A tyrosine on a short helix marks one end of the binding site on GspB, general secretion pathway protein B from Paracidovorax. Beside it lie a strand available for backbone pairing and a nonpolar patch of methionine, isoleucine and valine.

Target sequence: MALRDLPDSVRTQFPALQVSGVTYSSNPLYRMAIVNGQVLHEGDTAAQGVVLEVIEPERVVWKFRDHRIAQPAR

Starting minibinder, 75 residues: SKRYIYLRPNGPFDLEFRQPLPPDTSEKEELKLIYEGFSSMVKANAGSQSPEVTERILRQLKESYEKRLSELENQ

Predicted starting complex, target first:
């Protein structure tokens, strides 16, 4: 789901996450994203309660509470 | 199926590389190509961010590479 589709109470609590680079591989262990100037892998925590769940070549998917939030990686 | 390295630094230029790998590329070779390629693209885009952020990203990439390489060598 896109961030705009979340309930207002959830959307206002979601932190600002800037994705400034992605590398993708068929091996999930080698996938990385640069988020707010930090290198993260799938499963890493980007902010309290926010997990980088999926890295795709052109987007990432965050897990926050019971929501999965897709964000373009451009 | 083909193996790909896909590198996309996010900056004012749309620098996107899809680099196919031969099917017989070892895991160690793929790991090296991924980390060298991503590090090179971070360096190429260093002017879009502070030197301190660039250095931190490159250090974290090196640490991640060394960890993954150690994991491969210990299996």
């Amino acid at each position: 789901m896109a961030l705009r589709d979340l309930p207002d109470s959830v959307r206002t609590q979601f932190p600002a996450l800037q994705v400034s680079g992605v590398t993708y591989s068929s091996n999930p262990l080698y996938r990385m994203a640069i988020v707010n100037g930090q290198v993260l892998h799938e499963g890493d925590t980007a902010a309290q309660g926010v997990v980088l769940e999926v890295i795709e070549p052109e987007r990432v998917v965050w897990k926050f509470r019971d929501h999965r939030i897709a964000q373009p990686a451009r | 199926s083909k193996r790909y390295i896909y590198l996309r630094p996010n900056g004012p230029f749309d620098l996107e590389f899809r680099q196919p790998l031969p099917p017989d590329t070892s895991e160690k070779e793929e790991l090296k190509l991924i980390y060298e390629g991503f590090s090179s693209m971070v360096k190429a885009n260093a002017g879009s961010q502070s030197p301190e952020v660039t250095e931190r990203i490159l250090r974290q990439l090196k640490e991640s590479y060394e960890k993954r390489l150690s994991e491969l060598e210990n299996q």

The binder's first strand pairs with target Ser20, Val22 and Tyr24. Its first helix meets that tyrosine, target Tyr30, and its second runs past target Gly37 to His41. All structures and binding effects here are computed, not measured in experiments.

Each variant edits the template, meaning the best binder design so far, and its edits carry forward only if it ranks better.

## Variant 1: positions 56 and 57

With Arg56 to Tyr and Ile57 to His, the design ranks far worse. In the template's second helix, Arg56 hydrogen-bonds to the backbone of target Gly37 and rests against Gln38, while binder Ile57 covers target Ile34 and Gly37. The variant cannot be placed reliably on the target, so its contacts are unknown. A polar histidine may suit this patch poorly, but either edit could be responsible.

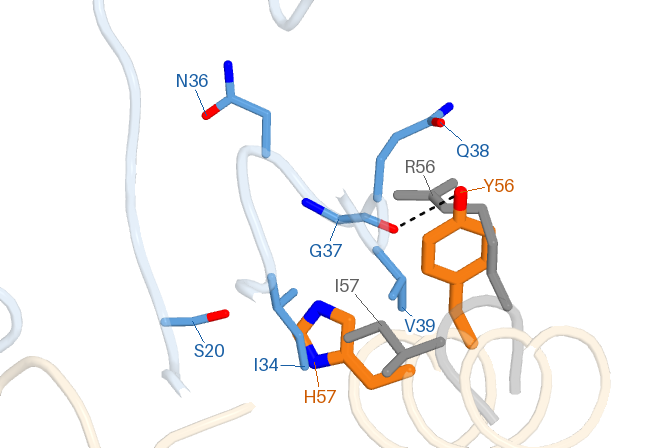
Ile57 to His and Arg56 to Tyr, with old side chains in gray, new ones in orange and target residues, including Ile34, Gly37 and Gln38, in blue. Here and below, any dashes link polar atoms that lie close in one sampled model; a bond that most other predictions lack is treated as absent in the text.

## Variant 2: positions 8 and 17

Arg8 to Lys and Phe17 to Lys leave predicted affinity about the same. On the first strand, Arg8 pairs with the backbone of target Val22 and bonds to that of Ala73, but sits near the like-charged target Arg74. Lys8 keeps no stable contact, so lost bonds and relieved repulsion may cancel. Position 17, on the second strand, has no lasting target contact with either residue.

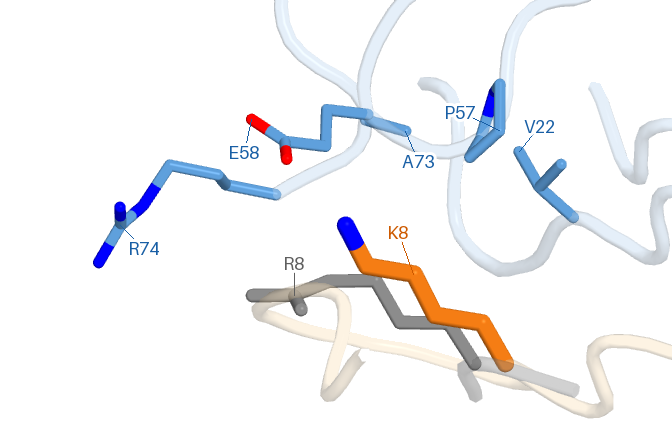
Arg8 to Lys, with target Val22, Ala73 and Arg74.

## Variant 3: positions 8 and 27

Combining Arg8 to Val with Glu27 to Phe makes little difference to the ranking. Val8 keeps the backbone pairing with target Val22 and adds packing there, shedding both the bond to target Ala73 and the charge beside Arg74. On the first helix, position 27 only grazes target Tyr30 before and after.

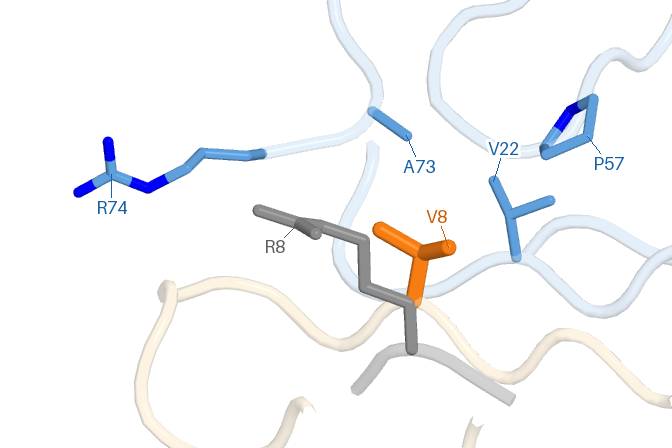
Arg8 to Val, with target Val22, Pro57, Ala73 and Arg74.

## Variant 4: positions 8 and 60

Arg8 to Phe and Gln60 to Leu give a far poorer predicted binder. Phe8 stays paired and lies against target Val22, Pro57 and Ala73. On the second helix, Leu60 still touches target Val39 but cannot make glutamine's hydrogen bonds to Gln38 and the Val39 backbone. Binder Arg56 also loses its packing with target Gln38, and binder Ser64 its bond to target His41. These losses may explain the drop, though the bulk of Phe8 could contribute.

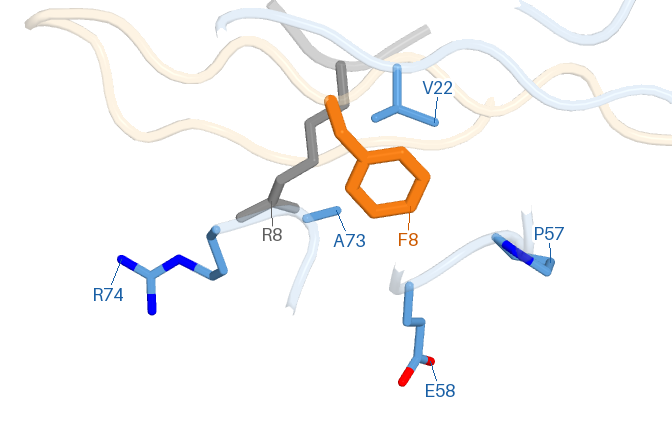
Arg8 to Phe, with target Val22, Pro57 and Ala73.

## Variant 5: positions 8 and 10

Together, Arg8 to Ile and Asn10 to Lys are expected to help, and both enter the template. Ile8 keeps the pairing with target Val22, meets Pro57 and removes the positive charge that position 8 held near target Arg74. Further along the strand, Lys10 stays paired with target Ser20 and bonds to the backbone of Arg74 instead of Val19. Isoleucine's branched, nonpolar side chain plausibly suits this strand, but the two edits' effects cannot be separated here.

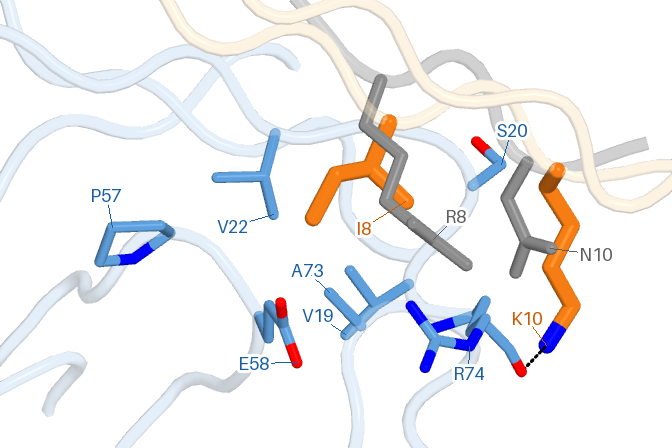
Arg8 to Ile and Asn10 to Lys, with target Ser20, Val22, Pro57 and Arg74.

## Variant 6: positions 30 and 68

After Glu30 to Met and Arg68 to Trp, predicted affinity decreases sharply. Binder Glu30 hydrogen-bonds to target Ser25 and leans on target Tyr30, whereas methionine only brushes them. On the second helix, Trp68 trades arginine's bond to the target Leu29 backbone for packing against Tyr30, Met32 and His41, and binder Tyr35 loses contact with target Met32. The new packing apparently cannot replace the polar contacts.

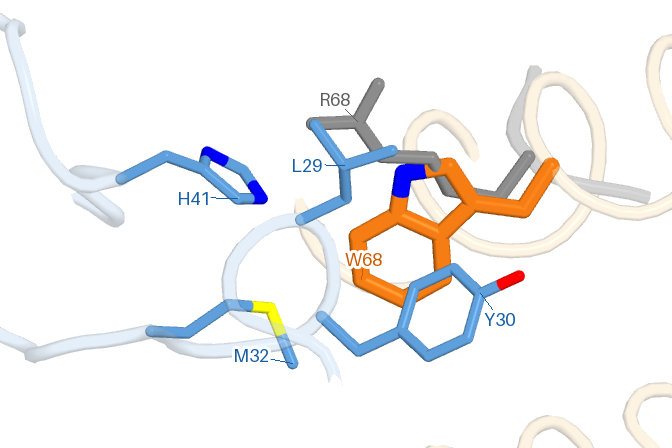
Arg68 to Trp, with target Leu29, Tyr30, Met32 and His41.

## Variant 7: positions 9 and 53

Pro9 to Met and Val53 to Thr give a far better predicted binder, which becomes the template. Direct contacts do not explain this: Met9 only skims target Ser20, Gly21 and Ile34, where proline skimmed Ser20, and binder position 53 remains at the fringe of target Gly37.

The first strand's contacts do shift. Binder Tyr4 now meets target Tyr24, binder Tyr6 bonds to target Arg74, and binder Ile8 moves its packing from target Pro57 to Val22. Proline lacks a backbone NH and fits strands poorly, so its removal may let this strand settle, although Thr53 may also matter.

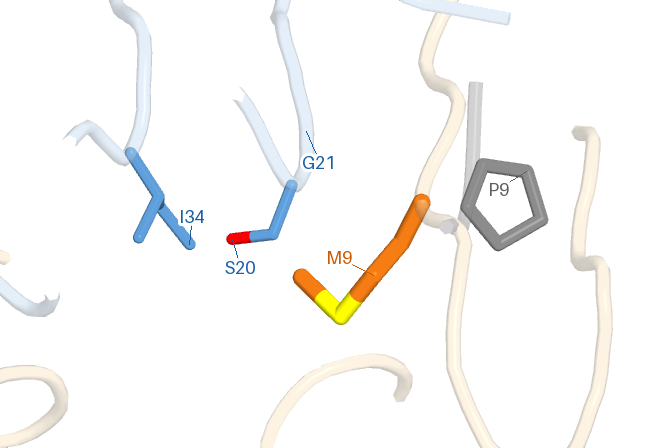
Pro9 to Met, with target Ser20, Gly21 and Ile34.

## Variant 8: positions 5 and 27

Ile5 to Ser with Glu27 to Phe is expected to hurt greatly. In this template, Glu27 hydrogen-bonds to target Asn27 and Tyr30, and phenylalanine retains only the packing against Tyr30. That could explain why the same edit is tolerated in variant 3, where there are no such bonds to lose. Position 5 hardly reaches target Tyr24 either way, but serine may make the binder's strand less stable.

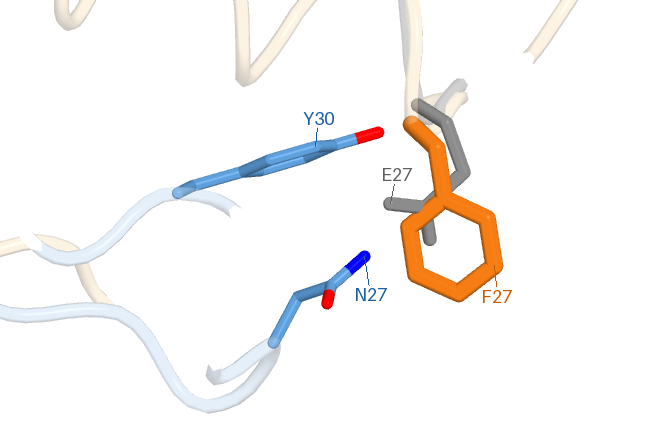
Glu27 to Phe, with target Asn27 and Tyr30.

## Variant 9: positions 10 and 56

With Lys10 to Thr and Arg56 to Lys, the design ranks about level with the template. Thr10 keeps the backbone pairing with target Ser20 and touches Arg74, but lacks the bond to target Val19 that Lys10 makes in this template. Lys56 loses arginine's bond to target Gly37, and binder Gln60 its bond to target Gln38. These particular bonds therefore seem dispensable.

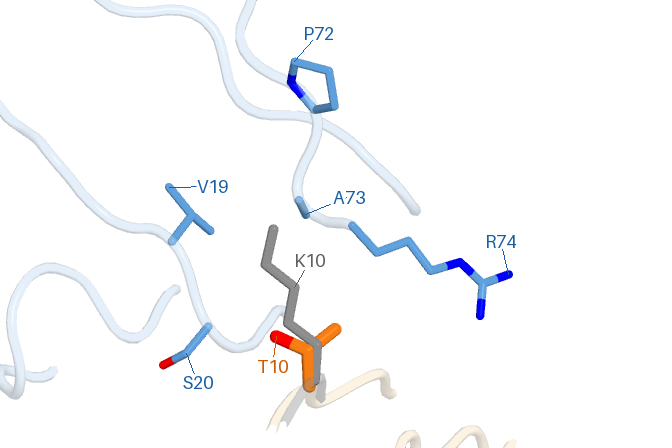
Lys10 to Thr, with target Val19, Ser20 and Arg74.

## Variant 10: positions 30 and 42

The variant carrying Glu30 to Val and Val42 to Leu is expected to be a much weaker binder. Val30 still rests on target Tyr30, but its side chain cannot bond to Ser25. Position 42, also on the first helix, stays in marginal contact with target Ile34, while binder Tyr6 and Ile8 lose contacts with target Arg74. Losing glutamate is a plausible cause, though the larger leucine might also disturb the fold.

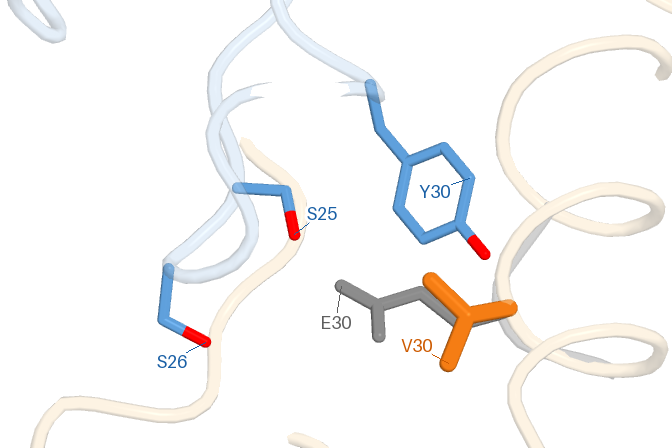
Glu30 to Val, with target Ser25, Ser26 and Tyr30.

## Variant 11: positions 10 and 64

Lys10 to Asn and Ser64 to Ala are expected to have little effect. Asn10 preserves the pairing with target Ser20 and bonds to the backbone of Ala73 in place of Val19. Ala64 lacks the hydroxyl that bonds to target His41, suggesting that this bond adds little. The return to asparagine also suggests that lysine is not essential at position 10.

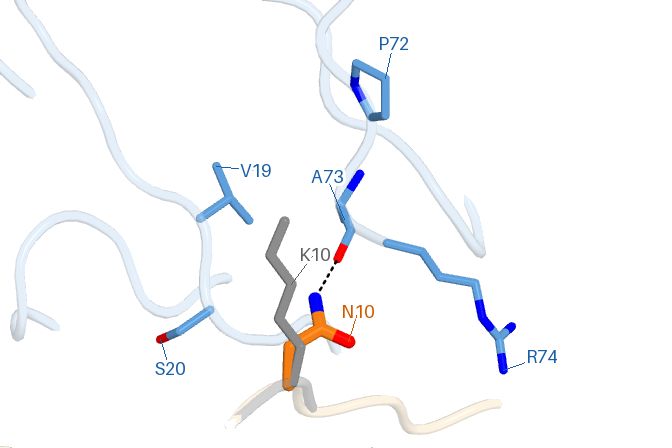
Lys10 to Asn, with target Val19, Ser20 and Ala73.

## Variant 12: positions 30 and 38

Glu30 to Asp and Phe38 to Leu bring a large decrease in predicted affinity. From the first helix, Phe38 spreads over target Gly21, Val22, Thr23 and Ile34, whereas leucine contacts Met32 instead. Glycine leaves room above a strand that a flat ring can fill, and leucine probably fills it less well. The shorter Asp30 bonds to target Tyr30 rather than Ser25, and binder Glu27 loses its own bond to that tyrosine. Either edit, though conservative, could account for the result.

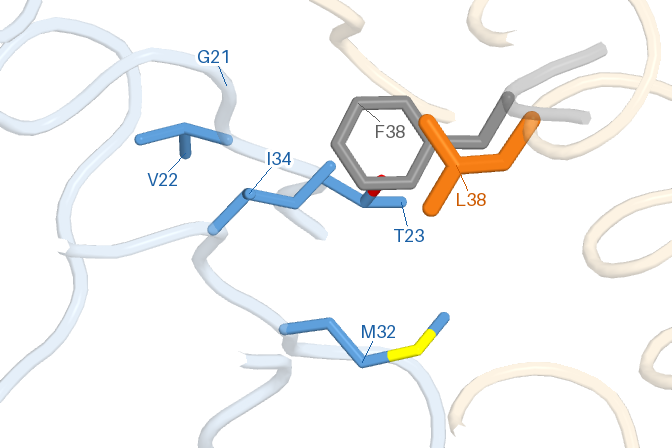
Phe38 to Leu, with target Gly21, Val22, Thr23, Met32 and Ile34.

## Variant 13: positions 8 and 16

After Ile8 to Leu and Glu16 to Ala, the ranking is essentially unchanged. Leu8 loses packing with target Val22 but keeps the backbone pairing and its contacts with target Glu58, Ala73 and Arg74. On the second strand, Ala16 gives up a salt bridge to target Arg74. Such bridges often contribute little when water competes for both charges, as may happen here.

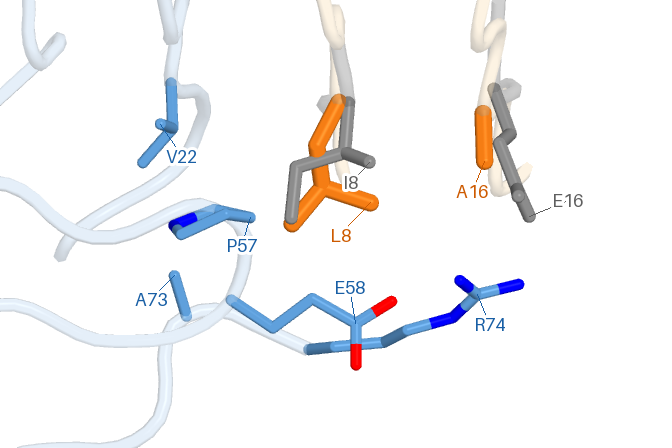
Ile8 to Leu and Glu16 to Ala, with target Val22, Glu58 and Arg74.

## Variant 14: positions 5 and 56

A design with Ile5 to Trp and Arg56 to Asn ranks far worse. Despite its size, Trp5 only grazes target Thr23 and Tyr24, and nearby binder Ile8 loses packing with target Val22 and Arg74. Asn56 gives up the bond to target Gly37, but so does the tolerated lysine of variant 9. The cost may therefore lie in lost length or charge at position 56, or in tryptophan disturbing the strand.

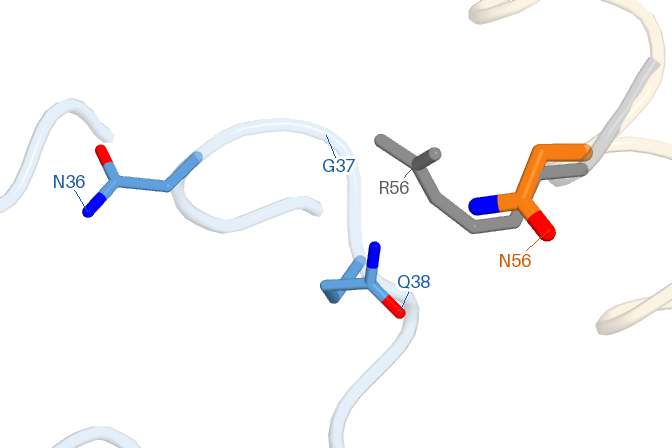
Arg56 to Asn, with target Asn36, Gly37 and Gln38.

## Variant 15: positions 42 and 72

Val42 to Phe and Leu72 to Phe are expected to hurt. These helical positions only brush target Ile34 and Tyr30, respectively, and the rings add no firm contact. Binder Met9 gains packing with target Ile34, but binder Ile8 loses it with target Val22. The contacts offer no clear explanation.

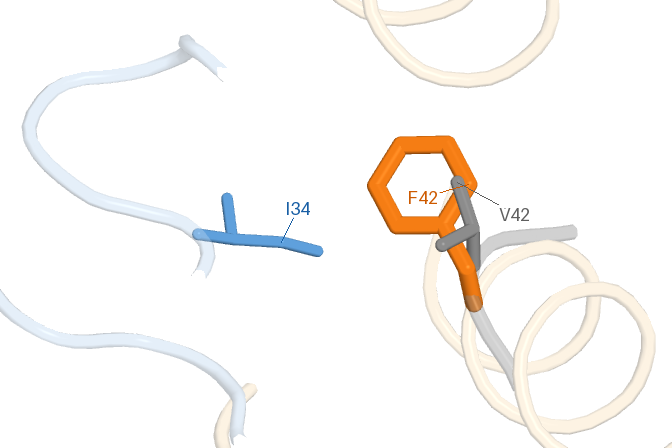
Val42 to Phe, with target Ile34.

## Variant 16: positions 8 and 30

Ile8 to Val and Glu30 to Tyr yield a poorer predicted binder. The smaller Val8 stays paired and touches target Arg74, but no longer packs against Val22, Glu58 or Ala73. The binder's new tyrosine keeps both the bond to target Ser25 and the packing with target Tyr30. That may be why the decline is milder than in the other variants edited at position 30, although their partner edits differ.

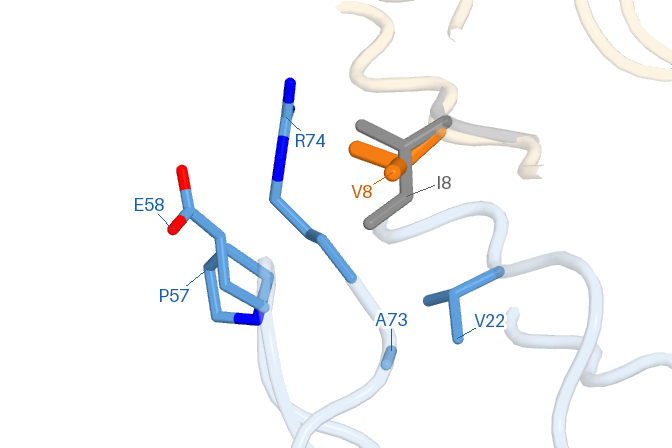
Ile8 to Val, with target Val22, Glu58, Ala73 and Arg74.

## Variant 17: positions 8 and 61

With Ile8 to His and Leu61 to Ile, predicted affinity holds about steady. His8 retains the pairing with target Val22 and packs only against Arg74, much like Val8, so reduced packing here need not be costly. On the second helix, Ile61 largely withdraws from target Met32 and Val39. Binder Tyr35 regains contact with target Met32 and may compensate.

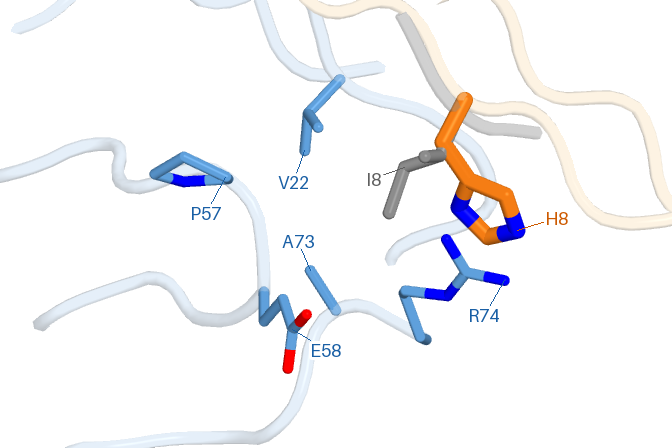
Ile8 to His, with target Val22, Glu58, Ala73 and Arg74.

## The best design and what the target favors

The best design is variant 7, which carries Arg8 to Ile, Pro9 to Met, Asn10 to Lys and Val53 to Thr. It ranks far better than the start, and its interface is predicted with confidence.

Final sequence: SKRYIYLIMKGPFDLEFRQPLPPDTSEKEELKLIYEGFSSMVKANAGSQSPETTERILRQLKESYEKRLSELENQ

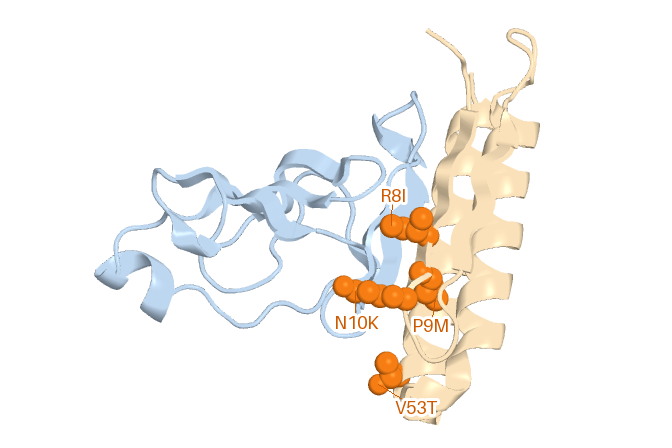
The whole final complex, with the target in pale blue, the binder in pale orange and side chains that differ from the start as orange spheres.

The predictions favor a binder strand whose positions 6, 8 and 10 pair with target Tyr24, Val22 and Ser20. Side chains there have some freedom: Ile, Leu or His serves at 8, and Lys, Thr or Asn at 10. The largest gain comes with methionine replacing proline at 9, alongside threonine at 53.

Because the edits come in pairs, preferences at single positions are inferences. On the first helix, the predictions favor an aromatic ring at 38 over target Gly21, a long polar side chain at 30 that reaches target Ser25, and glutamate at 27 beside target Asn27 and Tyr30. On the second, they favor nonpolar residues at 57 and 61, a long positive side chain at 56, and Gln60 and Arg68 for bonding to the target backbone. Binder Glu16 and Ser64 appear replaceable.

The predictions argue against swapping the polar side chains at 30, 60 and 68 for hydrophobic ones, shrinking Phe38, replacing Ile5 with serine or tryptophan, or adding bulk at 42 and 72, where it gains no firm contact with the target.